# Nanobody substitutions against a BrnT family toxin

The target is a BrnT family toxin from Alphaproteobacteria. The site is a largely hydrophobic surface of strands and nearby helices.

Target sequence: MFEWDEKKNRSCKEERGFDFSIVHDFDFATAVIFADDRKDYGEIRYKAYNMIAGVLYNVVFTLRGQNLRIISIRRVHEKEGKRYGF

Starting nanobody (VHH): QVQLQESGGGLVQAGGSLRLSCAASEHTDRILLMGWFRQAPGKEREFVAAINVLFGKTYYADSVKGRFTISRDNAKRTQYLQMSSLKPEDTAVYYCAAALRSRYPRSAEEYDYWGQGTQVTVSS

Predicted complex (target, then binder):
Amino acid sequence: MFEWDEKKNRSCKEERGFDFSIVHDFDFATAVIFADDRKDYGEIRYKAYNMIAGVLYNVVFTLRGQNLRIISIRRVHEKEGKRYGF
Amino acid sequence: QVQLQESGGGLVQAGGSLRLSCAASEHTDRILLMGWFRQAPGKEREFVAAINVLFGKTYYADSVKGRFTISRDNAKRTQYLQMSSLKPEDTAVYYCAAALRSRYPRSAEEYDYWGQGTQVTVSS
Repeated sequence: MFEWDEKKNRSCKEERGFDFSIVHDFDFATAVIFADDRKDYGEIRYKAYNMIAGVLYNVVFTLRGQNLRIISIRRVHEKEGKRYGF
Repeated sequence: QVQLQESGGGLVQAGGSLRLSCAASEHTDRILLMGWFRQAPGKEREFVAAINVLFGKTYYADSVKGRFTISRDNAKRTQYLQMSSLKPEDTAVYYCAAALRSRYPRSAEEYDYWGQGTQVTVSS
């Protein structure tokens, strides 16, 4: 279902205090989602915003066959959250 | 650019059924919502139904819930609105719409691309 680069996963844990496995608690079906850019990196990137346990996250991902490839995950500041209705 | 083509409208008796189709162009990878809106003469355009393209979540106006079903065939890049138990108040021009975001599926302002519309007329 999910895949990711382990180096980026480790960096996320070291820098932000959580790793990409938090994505298993992220509800993509109710997320606010955008296509990230018209300029492709060989594939379309998506940004998804939603809450996990009251905390707003941004998940950047691509589609790889039947999998979601997680590119990055970060917590979202209040100002940015308000732009997307959070 | 996304081009949307509706089909399947027509005249049907109250209690009947009708299936609308909407096909989108080759650039559907960037579309995140597909929706249906309708506008009756002398009324404002109103939300009918929507589907999240990536994850399949569906949304319905209260007035059609339980009677209409939205679905999508991703291989054909086509969405369908199955309308059952039709009532005269369902008479309207039905518009297919597509959005590059999934933020507000019920809001017409969220949708970036619109079809020309197809007439549905329900006689008593």

All structures and outcomes here are computed, with no experiment behind them. Numbering runs sequentially along each chain rather than following an antibody scheme.

Initially, the binder's CDR1 lies against target I33, F34, I44 and Y46. CDR2 covers a patch including target F28, F61 and L68, while CDR3 hydrogen-bonds to the target backbone. Each variant is built from and compared with the reference, meaning the best design so far. Substitutions are always in the binder.

## L to M at position 100, S to T at 102, R to H at 103

L100 grazes target F34 and A35, and S102 hydrogen-bonds to the backbone of target A31 and I33. R103 packs against target V32 and Y84 and bonds to the R83 backbone.

Once these substitutions are made, the predicted interaction strengthens, and this becomes the reference. M100 and T102 keep their predecessors' contacts. H103 adds target F34 and moves its backbone bond to Y84, while binder R30 gains a salt bridge to target D37. Threonine's liking for extended backbones may help, though no substitution is isolated.

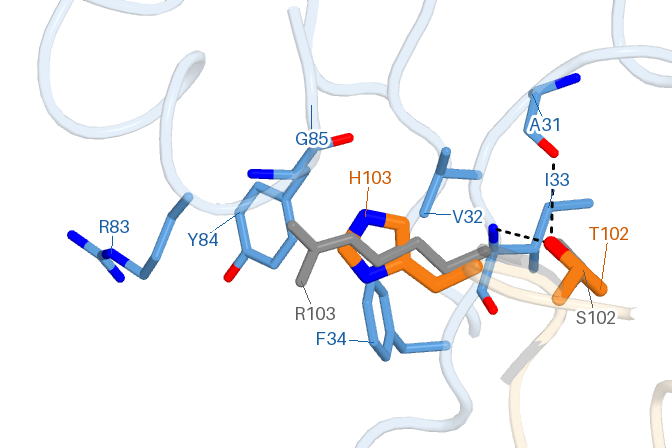
R to H at 103 and S to T at 102 near target V32, I33 and Y84, with old side chains gray, new ones orange and target residues blue. Here and below, any dashes link polar atoms that lie close in one sampled model; a bond that most other predictions lack is treated as absent in the text.

## N to Q at position 52, L to R at 54, Y to P at 59, H to T at 103

N52 and Y59 brush target A29, L54 rests on target Y46 and F61, and H103 contacts target V32, F34 and Y84.

The model suggests much looser binding and finds no reliable pose. Charge against an aromatic patch, or proline disrupting a binder strand, could be responsible.

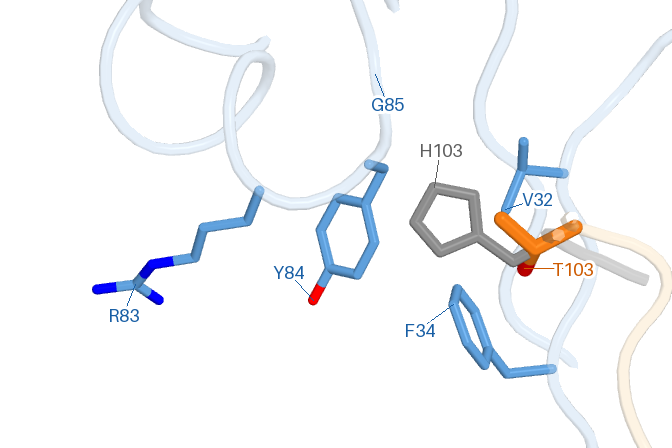
H to T at 103 near target V32, F34 and Y84.

## R to S at position 30, L to G at 32, L to G at 54, F to Y at 55

R30 pairs with target D37, and L32 packs against target I33, F34 and Y46. L54 and F55 cover the hydrophobic patch, with F55 touching target F28, A29, I33, F61 and L68.

With these changes, the predicted hold loosens sharply, leaving no dependable pose. The glycines probably remove too much packing, and tyrosine brings a hydroxyl into nonpolar surroundings.

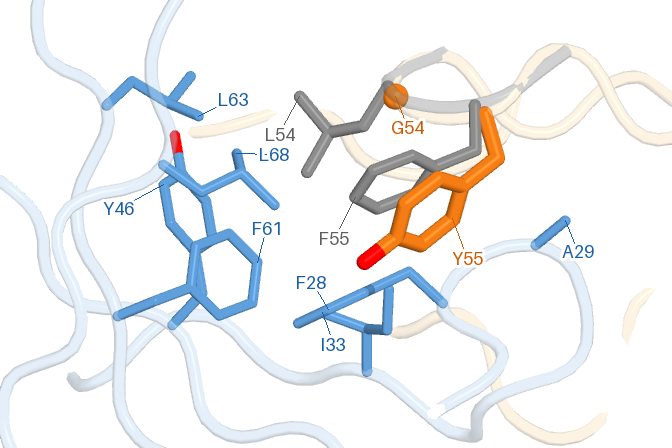
F to Y at 55 and L to G at 54, overlaid on the reference pose near target F28, Y46 and F61.

## D to F at position 29, L to S at 32, F to I at 55, H to R at 103

D29 touches target I44 and makes a backbone hydrogen bond with Y46. L32 and F55 flank target I33, and H103 lies against target V32.

This complex is predicted to bind far less tightly and cannot be placed confidently. The starting design accommodates R103, so lost packing at 32 and 55 seems likelier to blame.

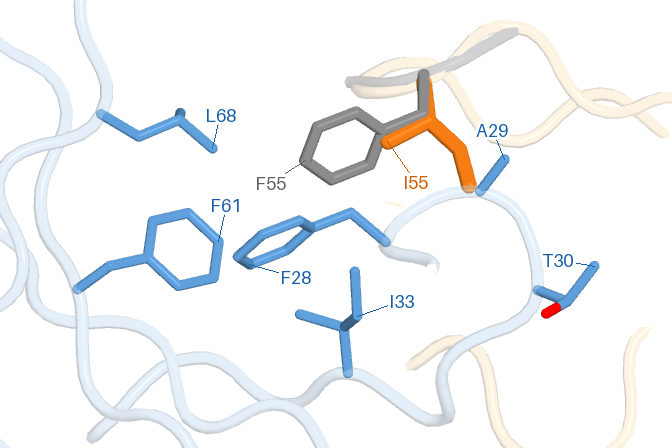
F to I at 55, overlaid on the reference pose near target F28, I33 and F61.

## D to L at position 29, R to K at 30, F to D at 55, R to F at 101

D29 contacts target I44, R30 pairs with target D37, F55 occupies the hydrophobic patch, and R101 leans on target F34.

For this variant, the modeled interface is much worse, with no trustworthy pose. Aspartate at 55 is the leading suspect, since burying a carboxylate among nonpolar side chains is costly.

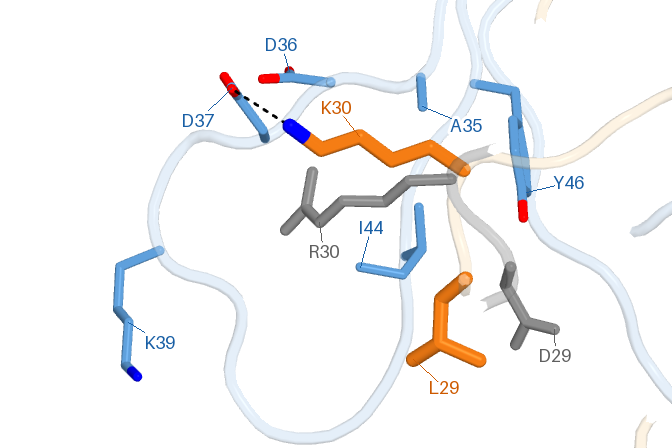
R to K at 30 and D to L at 29 near target D37, I44 and Y46.

## N to L at position 52, L to F at 54

N52 only skims target A29 and I33, whereas L54 packs against target Y46 and F61.

Once both are replaced, the predicted interaction is badly undermined and the pose becomes uncertain. Extra hydrophobicity is apparently not enough: phenylalanine may crowd the target's rings, or leucine may disturb CDR2.

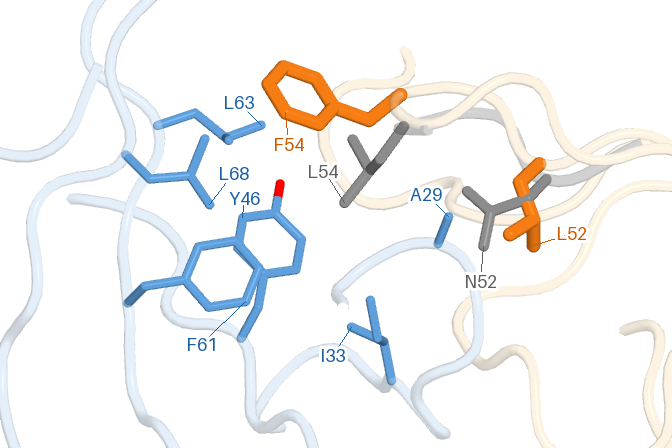
L to F at 54 and N to L at 52 near target I33, Y46 and F61.

## R to S at position 30, R to I at 101

Besides its salt bridge to target D37, R30 touches A35 and bonds to the D36 backbone. R101 contacts only target F34.

The modeled complex suggests tighter binding, making this the reference. S30 merely grazes target A35, while I101 packs against both V32 and F34. A branched hydrocarbon plausibly suits that surface better than arginine, and the salt bridge appears dispensable.

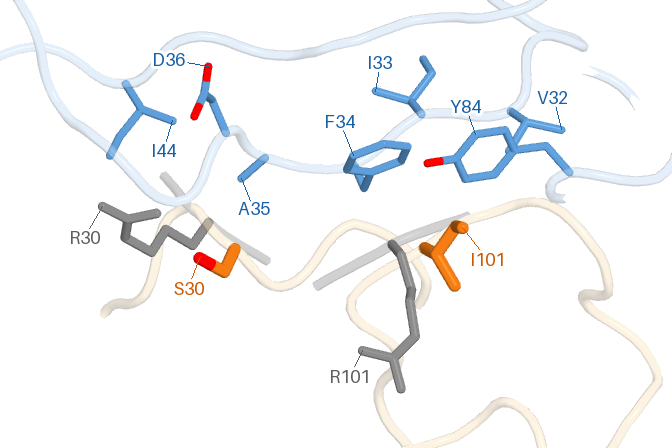
R to I at 101 and R to S at 30 near target V32, F34 and A35.

## L to K at position 32, Y to F at 59, T to I at 102

L32 sits against target I33, F34 and Y46, Y59 brushes target A29, and T102 bonds to the target backbone.

With these substitutions, the hold is expected to loosen greatly, and no convincing pose emerges. Lysine puts charge on a nonpolar surface, and isoleucine lacks threonine's hydrogen-bonding hydroxyl; either could matter.

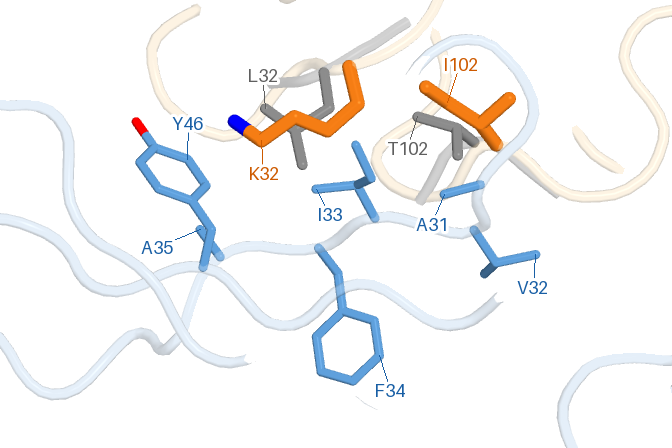
L to K at 32 and T to I at 102 near target A31, I33 and F34.

## S to N at position 30, F to L at 55, I to R at 101, T to S at 102

S30 grazes target A35, F55 fills the patch around target F61, I101 covers target V32 and F34, and T102 bonds to the target backbone.

This complex is predicted to bind much less tightly, without a credible pose. R101 and S102 both work within the starting model, which points toward leucine being a poor replacement for the F55 ring.

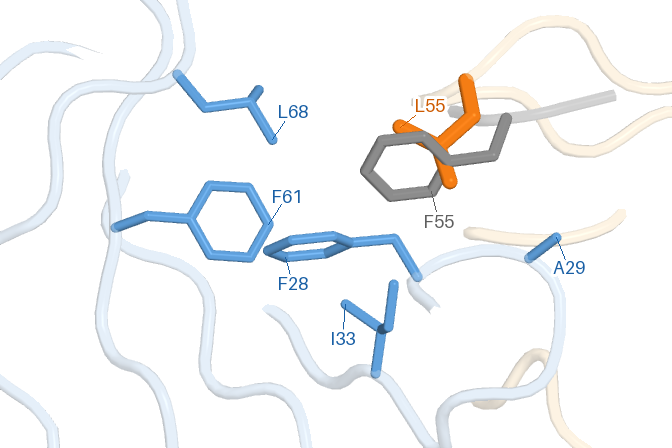
F to L at 55 near target F28, I33, F61 and L68.

## N to T at position 52, G to S at 56, H to R at 103, R to Y at 106

In the current reference, N52 brushes target A29 and H103 packs only against target V32. G56 and R106 make no consistent contact.

For this variant, the predicted interface binds better, and it becomes the reference. R103 reaches target V32, Y84 and the R83 backbone, while binder K57 loses target T30. T52, S56 and Y106 have no lasting target contact. Arginine's reach may explain the gain, but the others could help by shaping the loops.

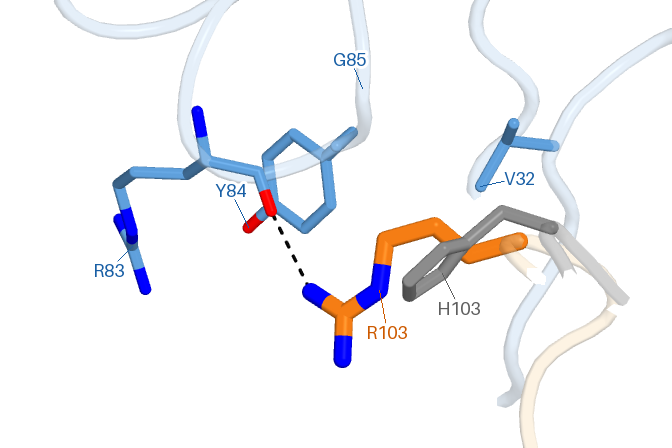
H to R at 103 near target V32, R83 and Y84.

## S to W at position 30, L to M at 32, R to N at 103

S30 skims target A35, L32 contacts target I33, F34 and Y46, and R103 bridges target V32, R83 and Y84.

Once these are changed, the computed interaction weakens. W30 picks up target R38 and M32 keeps leucine's partners, but N103 retains only V32. Asparagine is probably too short to reach the target's C-terminal helix.

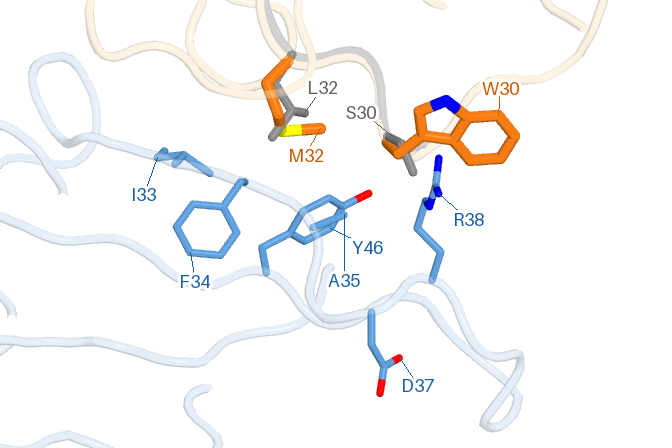
L to M at 32 and S to W at 30 near target I33, R38 and Y46.

## S to N at position 30, Y to G at 104

S30 lightly touches target A35, and Y104 packs against target G85.

The model suggests essentially unchanged binding, so the reference stays. N30 still grazes target A35, and G104 loses contact. Both positions seem peripheral, given that a whole ring can go at little apparent cost.

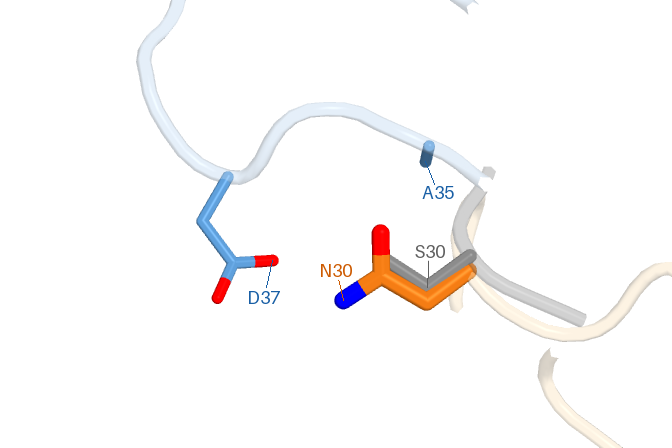
S to N at 30 near target A35 and D37.

## D to I at position 29, S to N at 30, I to Q at 101

D29 rests on target I44 and S30 brushes target A35. In this reference, I101 spans target V32, F34 and Y84.

With these substitutions, the predicted hold loosens. I29 and N30 keep the old contacts, but Q101 touches only target F34. Lost nonpolar packing at 101 is the likeliest cause.

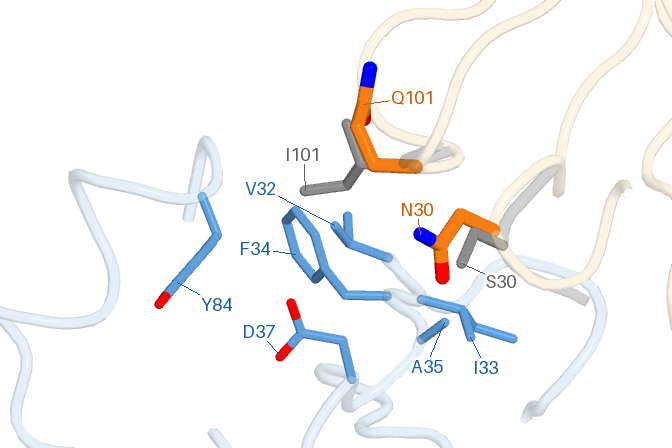
I to Q at 101 and S to N at 30 near target V32, F34, A35 and Y84.

## L to R at position 32, K to G at 57, R to G at 103, Y to V at 104

L32 packs around target F34, and K57 now touches target A29. R103 and Y104 contact the target's C-terminal end.

This complex is expected to bind far less tightly, and its pose is unresolved. Charge at 32 and the missing side chain at 103 probably compromise separate parts of the interface.

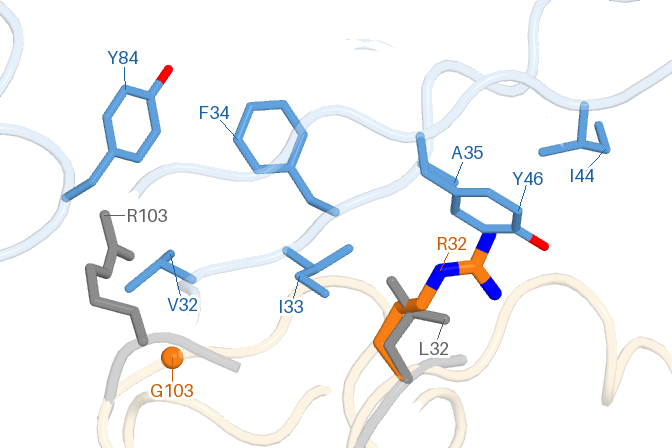
R to G at 103 and L to R at 32, overlaid on the reference pose near target V32, F34, Y46 and Y84.

## D to R at position 29, L to V at 32, T to L at 102, R to I at 103

D29 touches target I44 and L32 reaches target Y46. T102 and R103 both hydrogen-bond to the target backbone.

For this variant, predicted binding is much worse, with no reliable placement. Neither new CDR3 side chain can hydrogen-bond, and valine may be too short at 32.

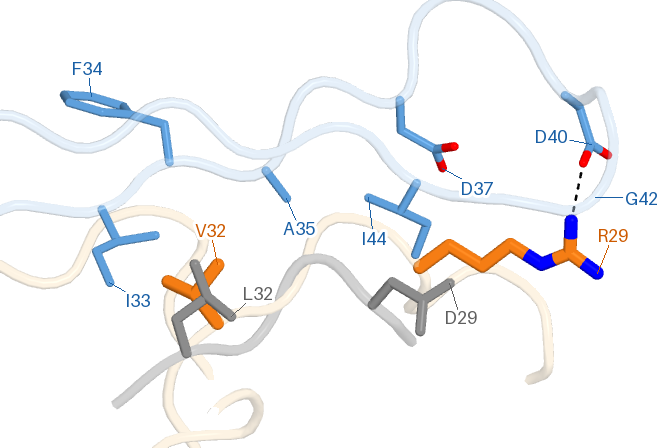
L to V at 32 and D to R at 29 near target I33, F34 and I44.

## D to E at position 29, L to E at 54, I to N at 101, T to D at 102

D29 contacts target I44, L54 and I101 cover target aromatics, and T102 bonds to target A31 and I33.

Once these are replaced, the modeled interaction is severely undermined and no pose is convincing. Polar groups likely suit the aromatic surfaces poorly, and aspartate at 102 cannot ordinarily donate a side-chain bond to backbone carbonyls.

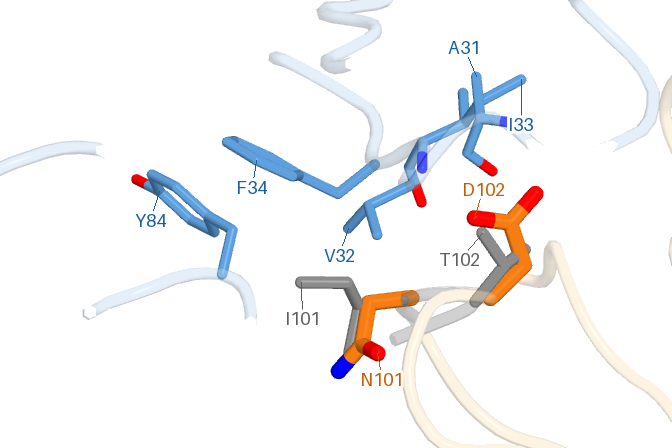
I to N at 101 and T to D at 102, overlaid on the reference pose near target V32, I33 and F34.

## K to G at position 57, I to K at 101, Y to H at 104

K57 touches target A29, I101 spans target V32, F34 and Y84, and Y104 meets target G85.

The modeled complex suggests much looser binding. G57 only grazes target A29, H104 loses contact, and K101 keeps just F34. Since position 104 tolerates glycine, lysine at 101 is a stronger suspect, although 57 may contribute.

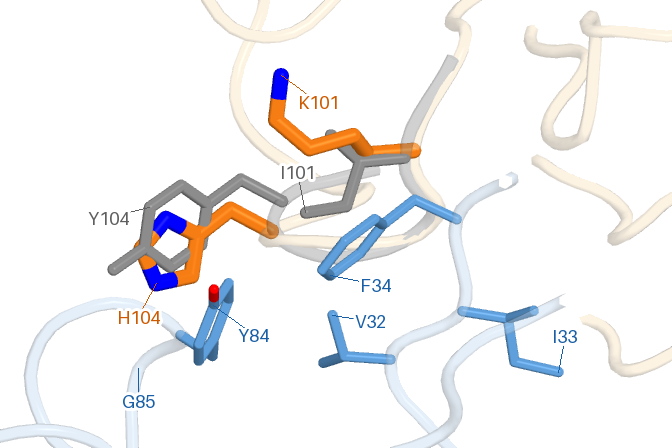
I to K at 101 and Y to H at 104 near target V32, F34, Y84 and G85.

## L to M at position 54, I to K at 101, R to F at 103

L54 rests on target Y46 and F61, while I101 and R103 share target V32 and Y84.

With these substitutions, the predicted hold loosens drastically, and no dependable pose remains. Lysine at 101 again accompanies a large loss, and phenylalanine cannot make arginine's hydrogen bond. Methionine's role cannot be separated out.

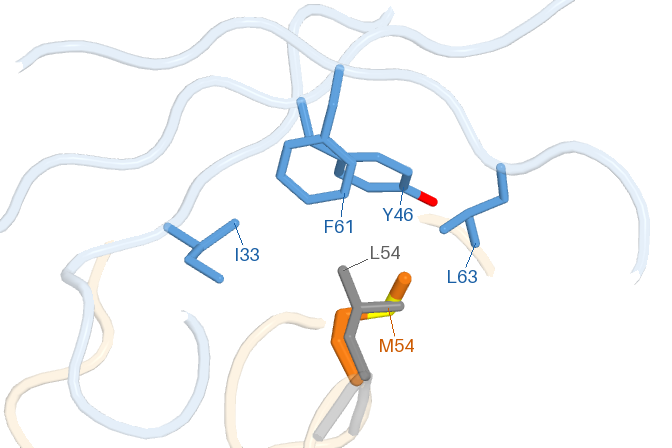
L to M at 54, overlaid on the reference pose near target Y46 and F61.

## The best design and what the target wants

The best design is the variant that introduces T52, S56 and Y106 and restores R103, while carrying forward S30, M100, I101 and T102. Its predicted binding is far better than the starting design's, and its interface is modeled confidently.

Final sequence: QVQLQESGGGLVQAGGSLRLSCAASEHTDSILLMGWFRQAPGKEREFVAAITVLFSKTYYADSVKGRFTISRDNAKRTQYLQMSSLKPEDTAVYYCAAAMITRYPYSAEEYDYWGQGTQVTVSS

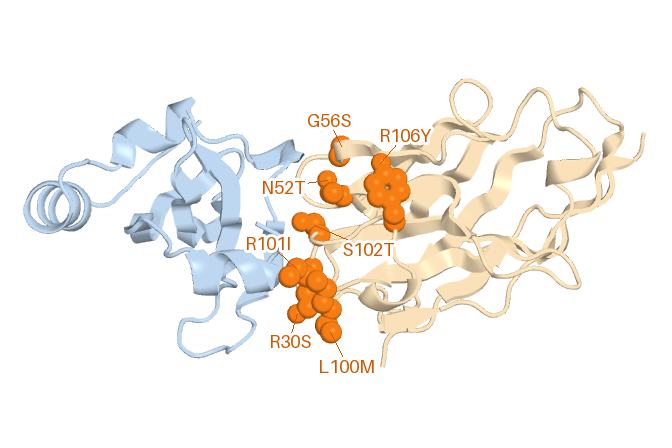
The final complex, with the target pale blue, the binder pale orange and side chains that differ from the start as orange spheres.

Every variant combines substitutions, so individual preferences are inferences. The predictions favor a well-fitted hydrophobic center: binder L32 against target I33, F34 and Y46, L54 against Y46 and F61, and F55 in the patch around F28, F61 and L68. Every variant altering one of these fares worse in the models, even with conservative replacements.

In CDR3, the predictions favor isoleucine at 101 over target V32, F34 and Y84, and a small hydroxyl side chain at 102 beside the A31 and I33 backbone. At 103, arginine reaches target Y84 and the R83 backbone, though histidine is also workable. Binder positions 30 and 104 look more forgiving.

The models argue against charge or lost bulk at 32, 54 and 55, polar side chains at 101, hydrophobic or acidic ones at 102, and residues at 103 that cannot hydrogen-bond to the target's C-terminal helix.